The target was the pyridoxamine 5'-phosphate oxidase-like domain-containing protein from Periweissella cryptocerci.

Target sequence: MIMSEKFAEFVKNTNTVVVSSAVNNQPSSRIMRFATPVAGGNIWYVITAPTAPKATEFASNEKVAVITLPTESGAVISSNTTTIKLSDKSVADVKELFGEQIPGFLDMMPEAVLLAEVVYEITFKSAKLDTWTSHEIVEFD

Starting minibinder sequence: SFLDGKSDAEIEQYRQDLKAELDENEAGGSGLSRSYLEEAKSRLIEIIKHYHDNMSDIDNPEDLMLNANKVLKQVEKFLAAL

A model of the two together, with the target as the first chain:
Amino acid sequence: MIMSEKFAEFVKNTNTVVVSSAVNNQPSSRIMRFATPVAGGNIWYVITAPTAPKATEFASNEKVAVITLPTESGAVISSNTTTIKLSDKSVADVKELFGEQIPGFLDMMPEAVLLAEVVYEITFKSAKLDTWTSHEIVEFD
Amino acid sequence: SFLDGKSDAEIEQYRQDLKAELDENEAGGSGLSRSYLEEAKSRLIEIIKHYHDNMSDIDNPEDLMLNANKVLKQVEKFLAAL
Repeated sequence: MIMSEKFAEFVKNTNTVVVSSAVNNQPSSRIMRFATPVAGGNIWYVITAPTAPKATEFASNEKVAVITLPTESGAVISSNTTTIKLSDKSVADVKELFGEQIPGFLDMMPEAVLLAEVVYEITFKSAKLDTWTSHEIVEFD
Repeated sequence: SFLDGKSDAEIEQYRQDLKAELDENEAGGSGLSRSYLEEAKSRLIEIIKHYHDNMSDIDNPEDLMLNANKVLKQVEKFLAAL
């Protein structure tokens, strides 16, 4: 199995990521749901309120670290080479991906409230694919 | 604001009380006024936004949002029937 196919396999089994940012050497972390346009691709979408404190942090420093919550098999995706930037996609453009990939996502709030959110893109240069017994790196161009 | 000074437990109690009121009126109780239902709708939207904006500080925030949105949909059905 080539590394891009293995990355896609890991991604299909998760939809929840811890995103860590830092402003003035002060790190902070939060759990976010993500969806992908292409499972083996290097771009993940996340949605948040434009007024949330994390949106201000992402604007001041695009460099983030990410780590997914472990699956039952201990599978984890992580990266320290990721950036987060405001997307040119709207929530309307991506909400169907979130609904398909995250059970119950579209039922958590009224559509009008969801549509007022903004979309960020997490872009990977590389990622680590870990289980209890394996440790591999995937590189993206 | 409806949320000023309320704990998360008090907010959840409001949701439960409202749901019980709506369920009783669907079973043939007294009708609920438009003004009561419009206020309930406004409060539920405020509650959902509160949970969404403070997810890192709240236990099971997605479940709380889902449950509040279910009651909001119920209120909207009552309003549509008036």

All structures and effects below came from computed predictions of the interface, and none was measured.

## Variant 1: L66→W

The mutation L66→W, in helix 3 of the binder, was expected to reduce affinity. Leucine lay against target D107, and tryptophan touched the same residue without finding another partner. The larger ring probably added bulk that this acidic spot could not use. The starting sequence remained the working design.

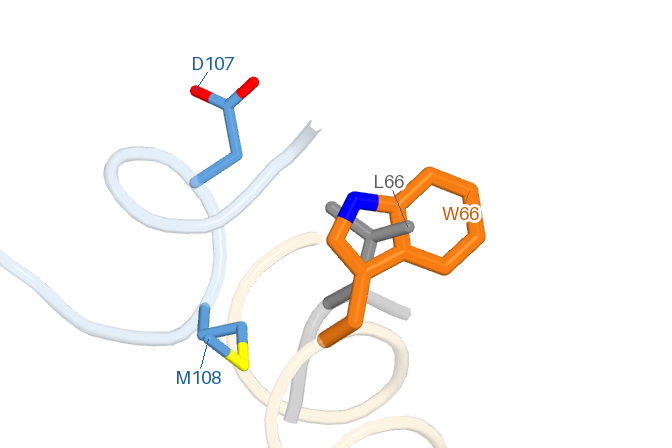
L66→W beside target D107 and M108, with the old side chain in gray, the new one in orange and target residues in blue. Throughout, dashed lines are the polar contacts of just the one model drawn; a bond that most other predictions lack is treated as absent in the text.

## Variant 2: E62→Y

E62→Y, a turn earlier in helix 3, was predicted to be strongly deleterious. The glutamate had formed a salt bridge with target R33 while resting against target M108. Tyrosine has no negative charge to offer the arginine, a plausible cause of the loss, but the variant could not be placed reliably on the target. It was dropped.

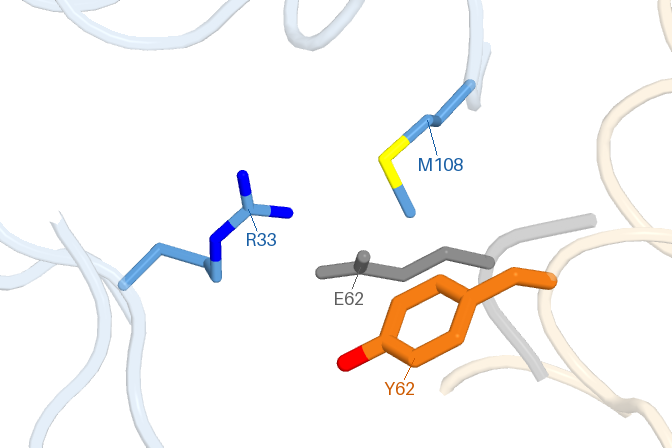
Binder mutation E62→Y with target R33 and M108.

## Variant 3: N69→V

The calculation strongly disfavored N69→V in helix 3. Asparagine had made a hydrogen bond to the backbone of target D107 and fitted against target M108 and M109. The modelled complex was too uncertain to show what valine did. Its side chain cannot make that bond and suits helices poorly, and either may have mattered. N69 was retained.

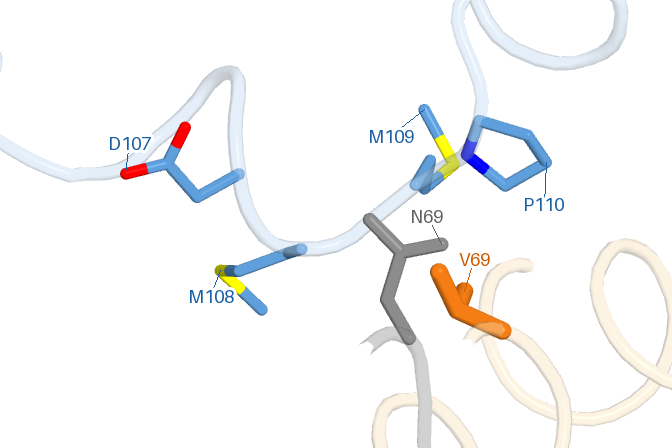
Binder mutation N69→V with target D107, M108, M109 and P110.

## Variant 4: E62→Q

E62→Q was predicted to diminish binding sharply and was discarded. Glutamine has nearly the size and shape of glutamate but is neutral, which suggested that the charge facing target R33 was the important feature. No dependable binding arrangement emerged, so this inference rested on the original salt bridge.

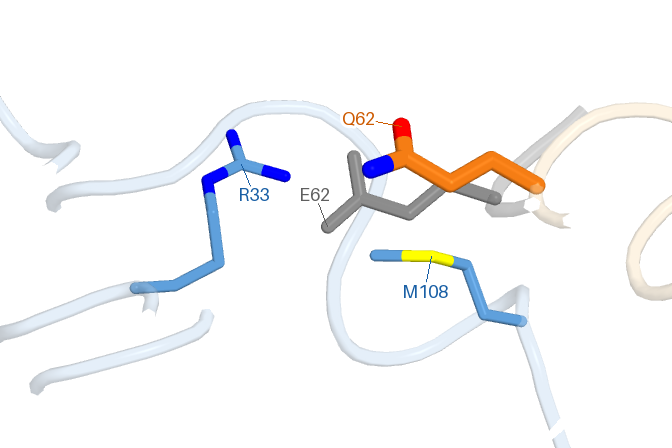
E62→Q on the binder, near target R33 and M108.

## Variant 5: H52→F

In helix 2, H52→F was expected to enhance affinity. Histidine had touched target M109 and E117, with a hydrogen bond to the latter. Phenylalanine gave up the bond, stayed against both residues and also reached target I47 and T48. The broader fit of the nonpolar ring apparently outweighed the lost polar contact. H52→F entered the working design.

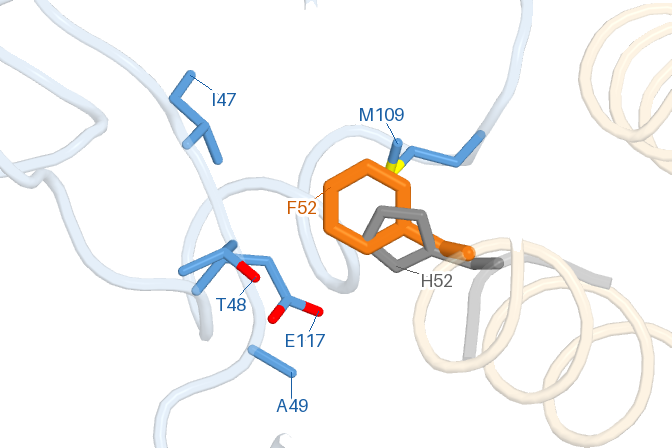
H52→F among target I47, T48, A49, M109 and E117.

## Variant 6: E24→A

E24→A, in helix 1, was predicted to be neutral. Neither glutamate nor alanine made a consistent contact with the target, so removing the charge probably left the interface undisturbed. The mutation was not carried forward.

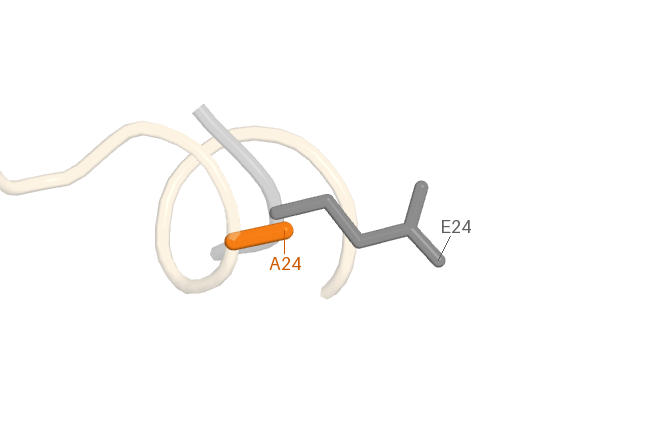
Binder mutation E24→A, with no target residue close enough to be drawn.

## Variant 7: K49→F

The helix 2 mutation K49→F was expected to hurt considerably. In the working design, the lysine formed a salt bridge with target E117. Phenylalanine instead lay against target V113, A116 and E117, and binder I48 gained a contact with V113. The added packing seemed a poor exchange for a charge pair, perhaps because it left the target's carboxylate beside a nonpolar ring. K49 stayed.

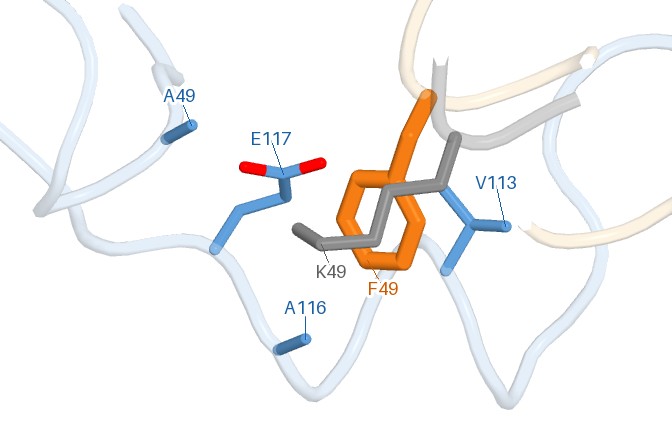
K49→F alongside target A49, V113, A116 and E117.

## Variant 8: N69→L

N69→L was expected to reduce affinity greatly. Leucine kept the contact with target M108 but lost both target M109 and the hydrogen bond to the D107 backbone. Binder L66 also parted from D107, while binder F52 met target F105 and binder S56 bonded to the backbone of target I31. These scattered changes suggested that the binder had shifted without its asparagine anchor. The variant was set aside.

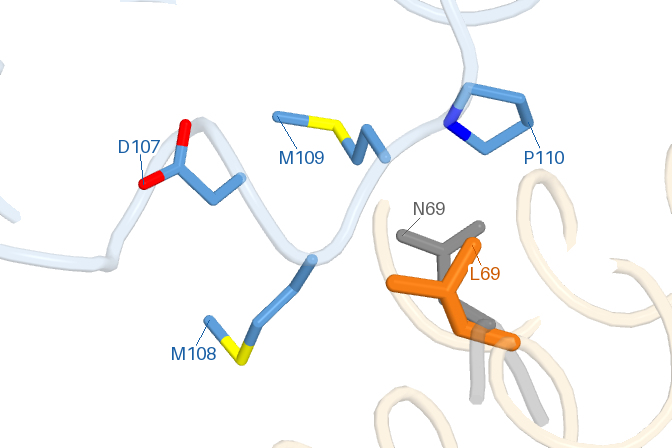
N69→L next to the target stretch from D107 to P110.

## Variant 9: E62→I

E62→I was heavily disfavored by the calculation, and the working design was unchanged. A branched hydrocarbon might suit target M108, but it cannot replace the salt bridge to target R33. The binder's position was too doubtful for any new contacts to be assigned.

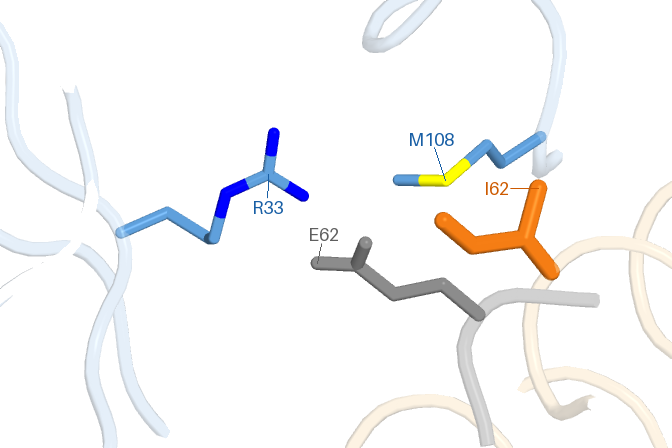
Binder mutation E62→I shown with target R33 and M108.

## Variant 10: F52→P

F52→P was predicted to be highly deleterious. Where phenylalanine had covered target I47, T48, M109 and E117, proline only grazed target K54 and M109, and binder M65 lost its contact with M109. Binder D53 exchanged an unfavorable approach to target E117 for a salt bridge with K54, and binder M55 met target I31, but these gains did not compensate. The lost packing, together with proline's tendency to distort a helix, was the likely cause. Proline was rejected.

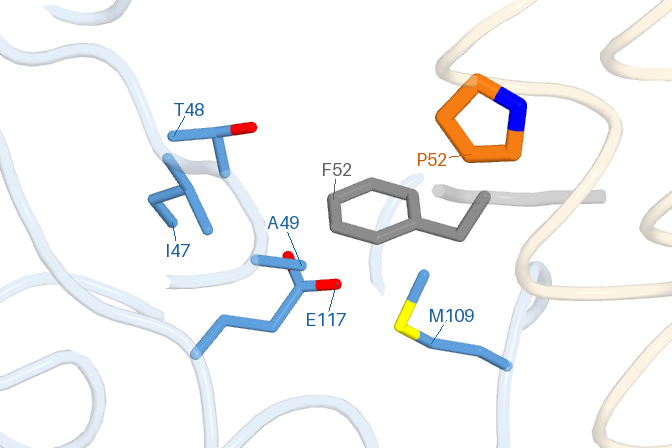
F52→P with target I47, T48, A49, M109 and E117.

## Variant 11: E62→D

Shortening the acidic side chain with E62→D was expected to hurt. Aspartate preserved the salt bridge to target R33 and the contact with target M108, so its own contacts did not explain the decline. Elsewhere, binder M55 gained target R33 and binder M65 lost target M109, hinting that the binder had to adjust to the shorter reach. Glutamate was kept.

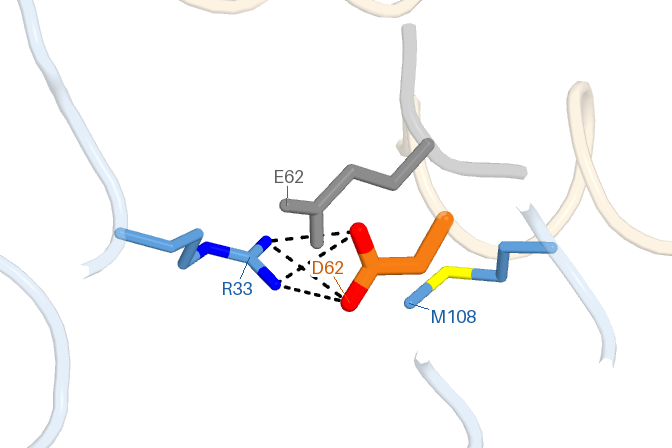
E62→D beside target R33 and M108.

## Variant 12: F52→R

F52→R was predicted to boost binding. Arginine still lay against target M109 and E117, and it traded the ring's packing against target I47 and T48 for a hydrogen bond to the I47 backbone and a salt bridge with E117. Binder D53 no longer sat near the like-charged E117, and binder K73 regained the salt bridge to target D107 seen in the starting design.

Arginine seemed to suit this mixed surface, offering a hydrocarbon stem to the methionine and a charged tip to the acid and backbone. R52 replaced F52 in the working design.

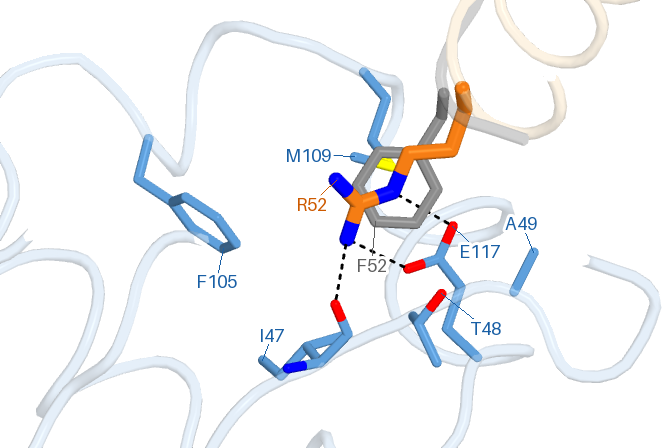
F52→R among target I47, T48, A49, F105, M109 and E117.

## Variant 13: L66→R

The calculation favored L66→R. Leucine had contacted only target D107, whereas arginine extended along target G104, D107 and M108 and made a hydrogen bond to the G104 backbone. Tryptophan had not helped here, though in an earlier background, so flexible reach and a polar tip probably counted for more than size. A positive charge may also have suited the nearby aspartate. R66 joined R52 in the working design.

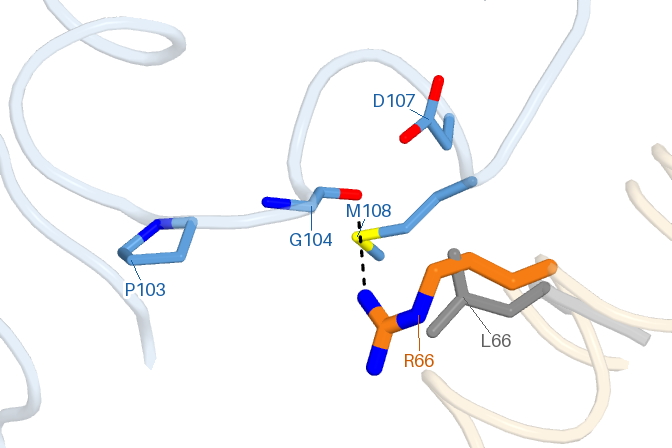
L66→R with target P103, G104, D107 and M108.

## Variant 14: E62→W

E62→W was predicted to diminish binding severely and was not adopted. Tryptophan pressed against target R33, F105 and M108, but the salt bridge was gone. Binder R66, one turn away, also lost its hydrogen bond to target G104 and its packing against G104 and D107. The large ring thus appeared to cost a charge pair and to unsettle its neighbor.

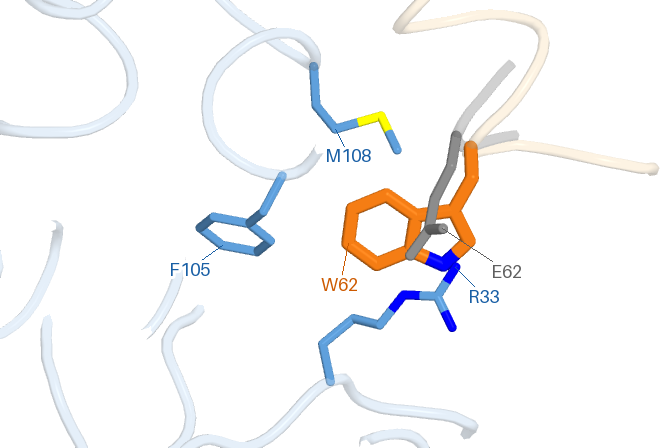
E62→W near target R33, F105 and M108.

## Variant 15: N69→Y

N69→Y was predicted to be deleterious. Tyrosine spread across target D107, M108, M109 and P110 but lacked asparagine's hydrogen bond to the D107 backbone. That broad contact may explain why the penalty was smaller than for valine or leucine, although the backgrounds differed. The working design kept its asparagine.

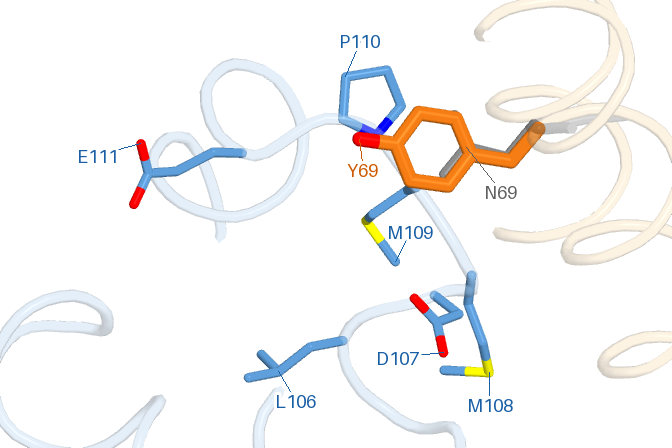
N69→Y against the target stretch from L106 to E111.

## Variant 16: E62→D

E62→D, now made alongside R52 and R66, was expected to reduce affinity sharply. Aspartate again kept the salt bridge to target R33 and the contact with target M108. However, binder R52 lost its hydrogen bond to target I47, and binder R66 lost both its bond and its packing with target G104. New contacts from binder I45, D53 and M55 to target V113, K54 and I31, respectively, did not make up the difference.

The penalty was larger than in variant 11, possibly because the shorter acid moved a binder that now relied on precisely placed bonds to the target backbone. The mutation was discarded.

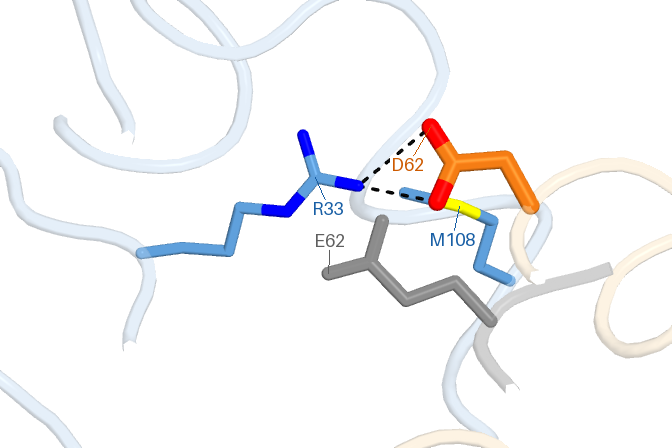
Binder mutation E62→D with target R33 and M108.

## Final design

The best design was variant 13, which differed from the start by H52→R, reached by way of phenylalanine, and L66→R. The calculation strongly favored it over the starting minibinder, and its interface was predicted with confidence.

Final sequence: SFLDGKSDAEIEQYRQDLKAELDENEAGGSGLSRSYLEEAKSRLIEIIKHYRDNMSDIDNPEDLMRNANKVLKQVEKFLAAL

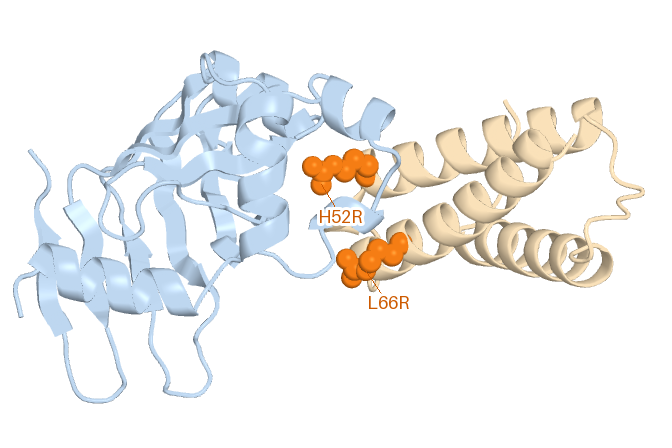
The whole final complex, with the target in pale blue, the binder in pale orange and the side chains that differ from the start as orange spheres.

## What the predictions favored

The modelled interface was carried by binder helices 2 and 3. Binder I48, M65 and L72 made nonpolar contacts across target M108, M109 and P110, and binder K73 paired with target D107, although none of these binder positions was varied.

Around that patch, the predictions favored polar side chains with suitable reach. Binder position 62 did best with glutamate, whose charge and length both seemed to matter opposite target R33. Position 69 did best with asparagine, bonded to the backbone of target D107. Arginine was preferred at 52, where it engaged target E117 and the I47 backbone, and at 66, where it reached the backbone of target G104. Lysine was preferred to phenylalanine at 49, near target V113 and E117.

The changes to avoid were a neutral or shorter side chain at 62, hydrophobic or aromatic replacements at 69, proline at 52 and tryptophan at 66. Trading a salt bridge or hydrogen bond for more packing was favored only at 52, and even there a side chain that offered both packing and polar bonds was predicted to do better.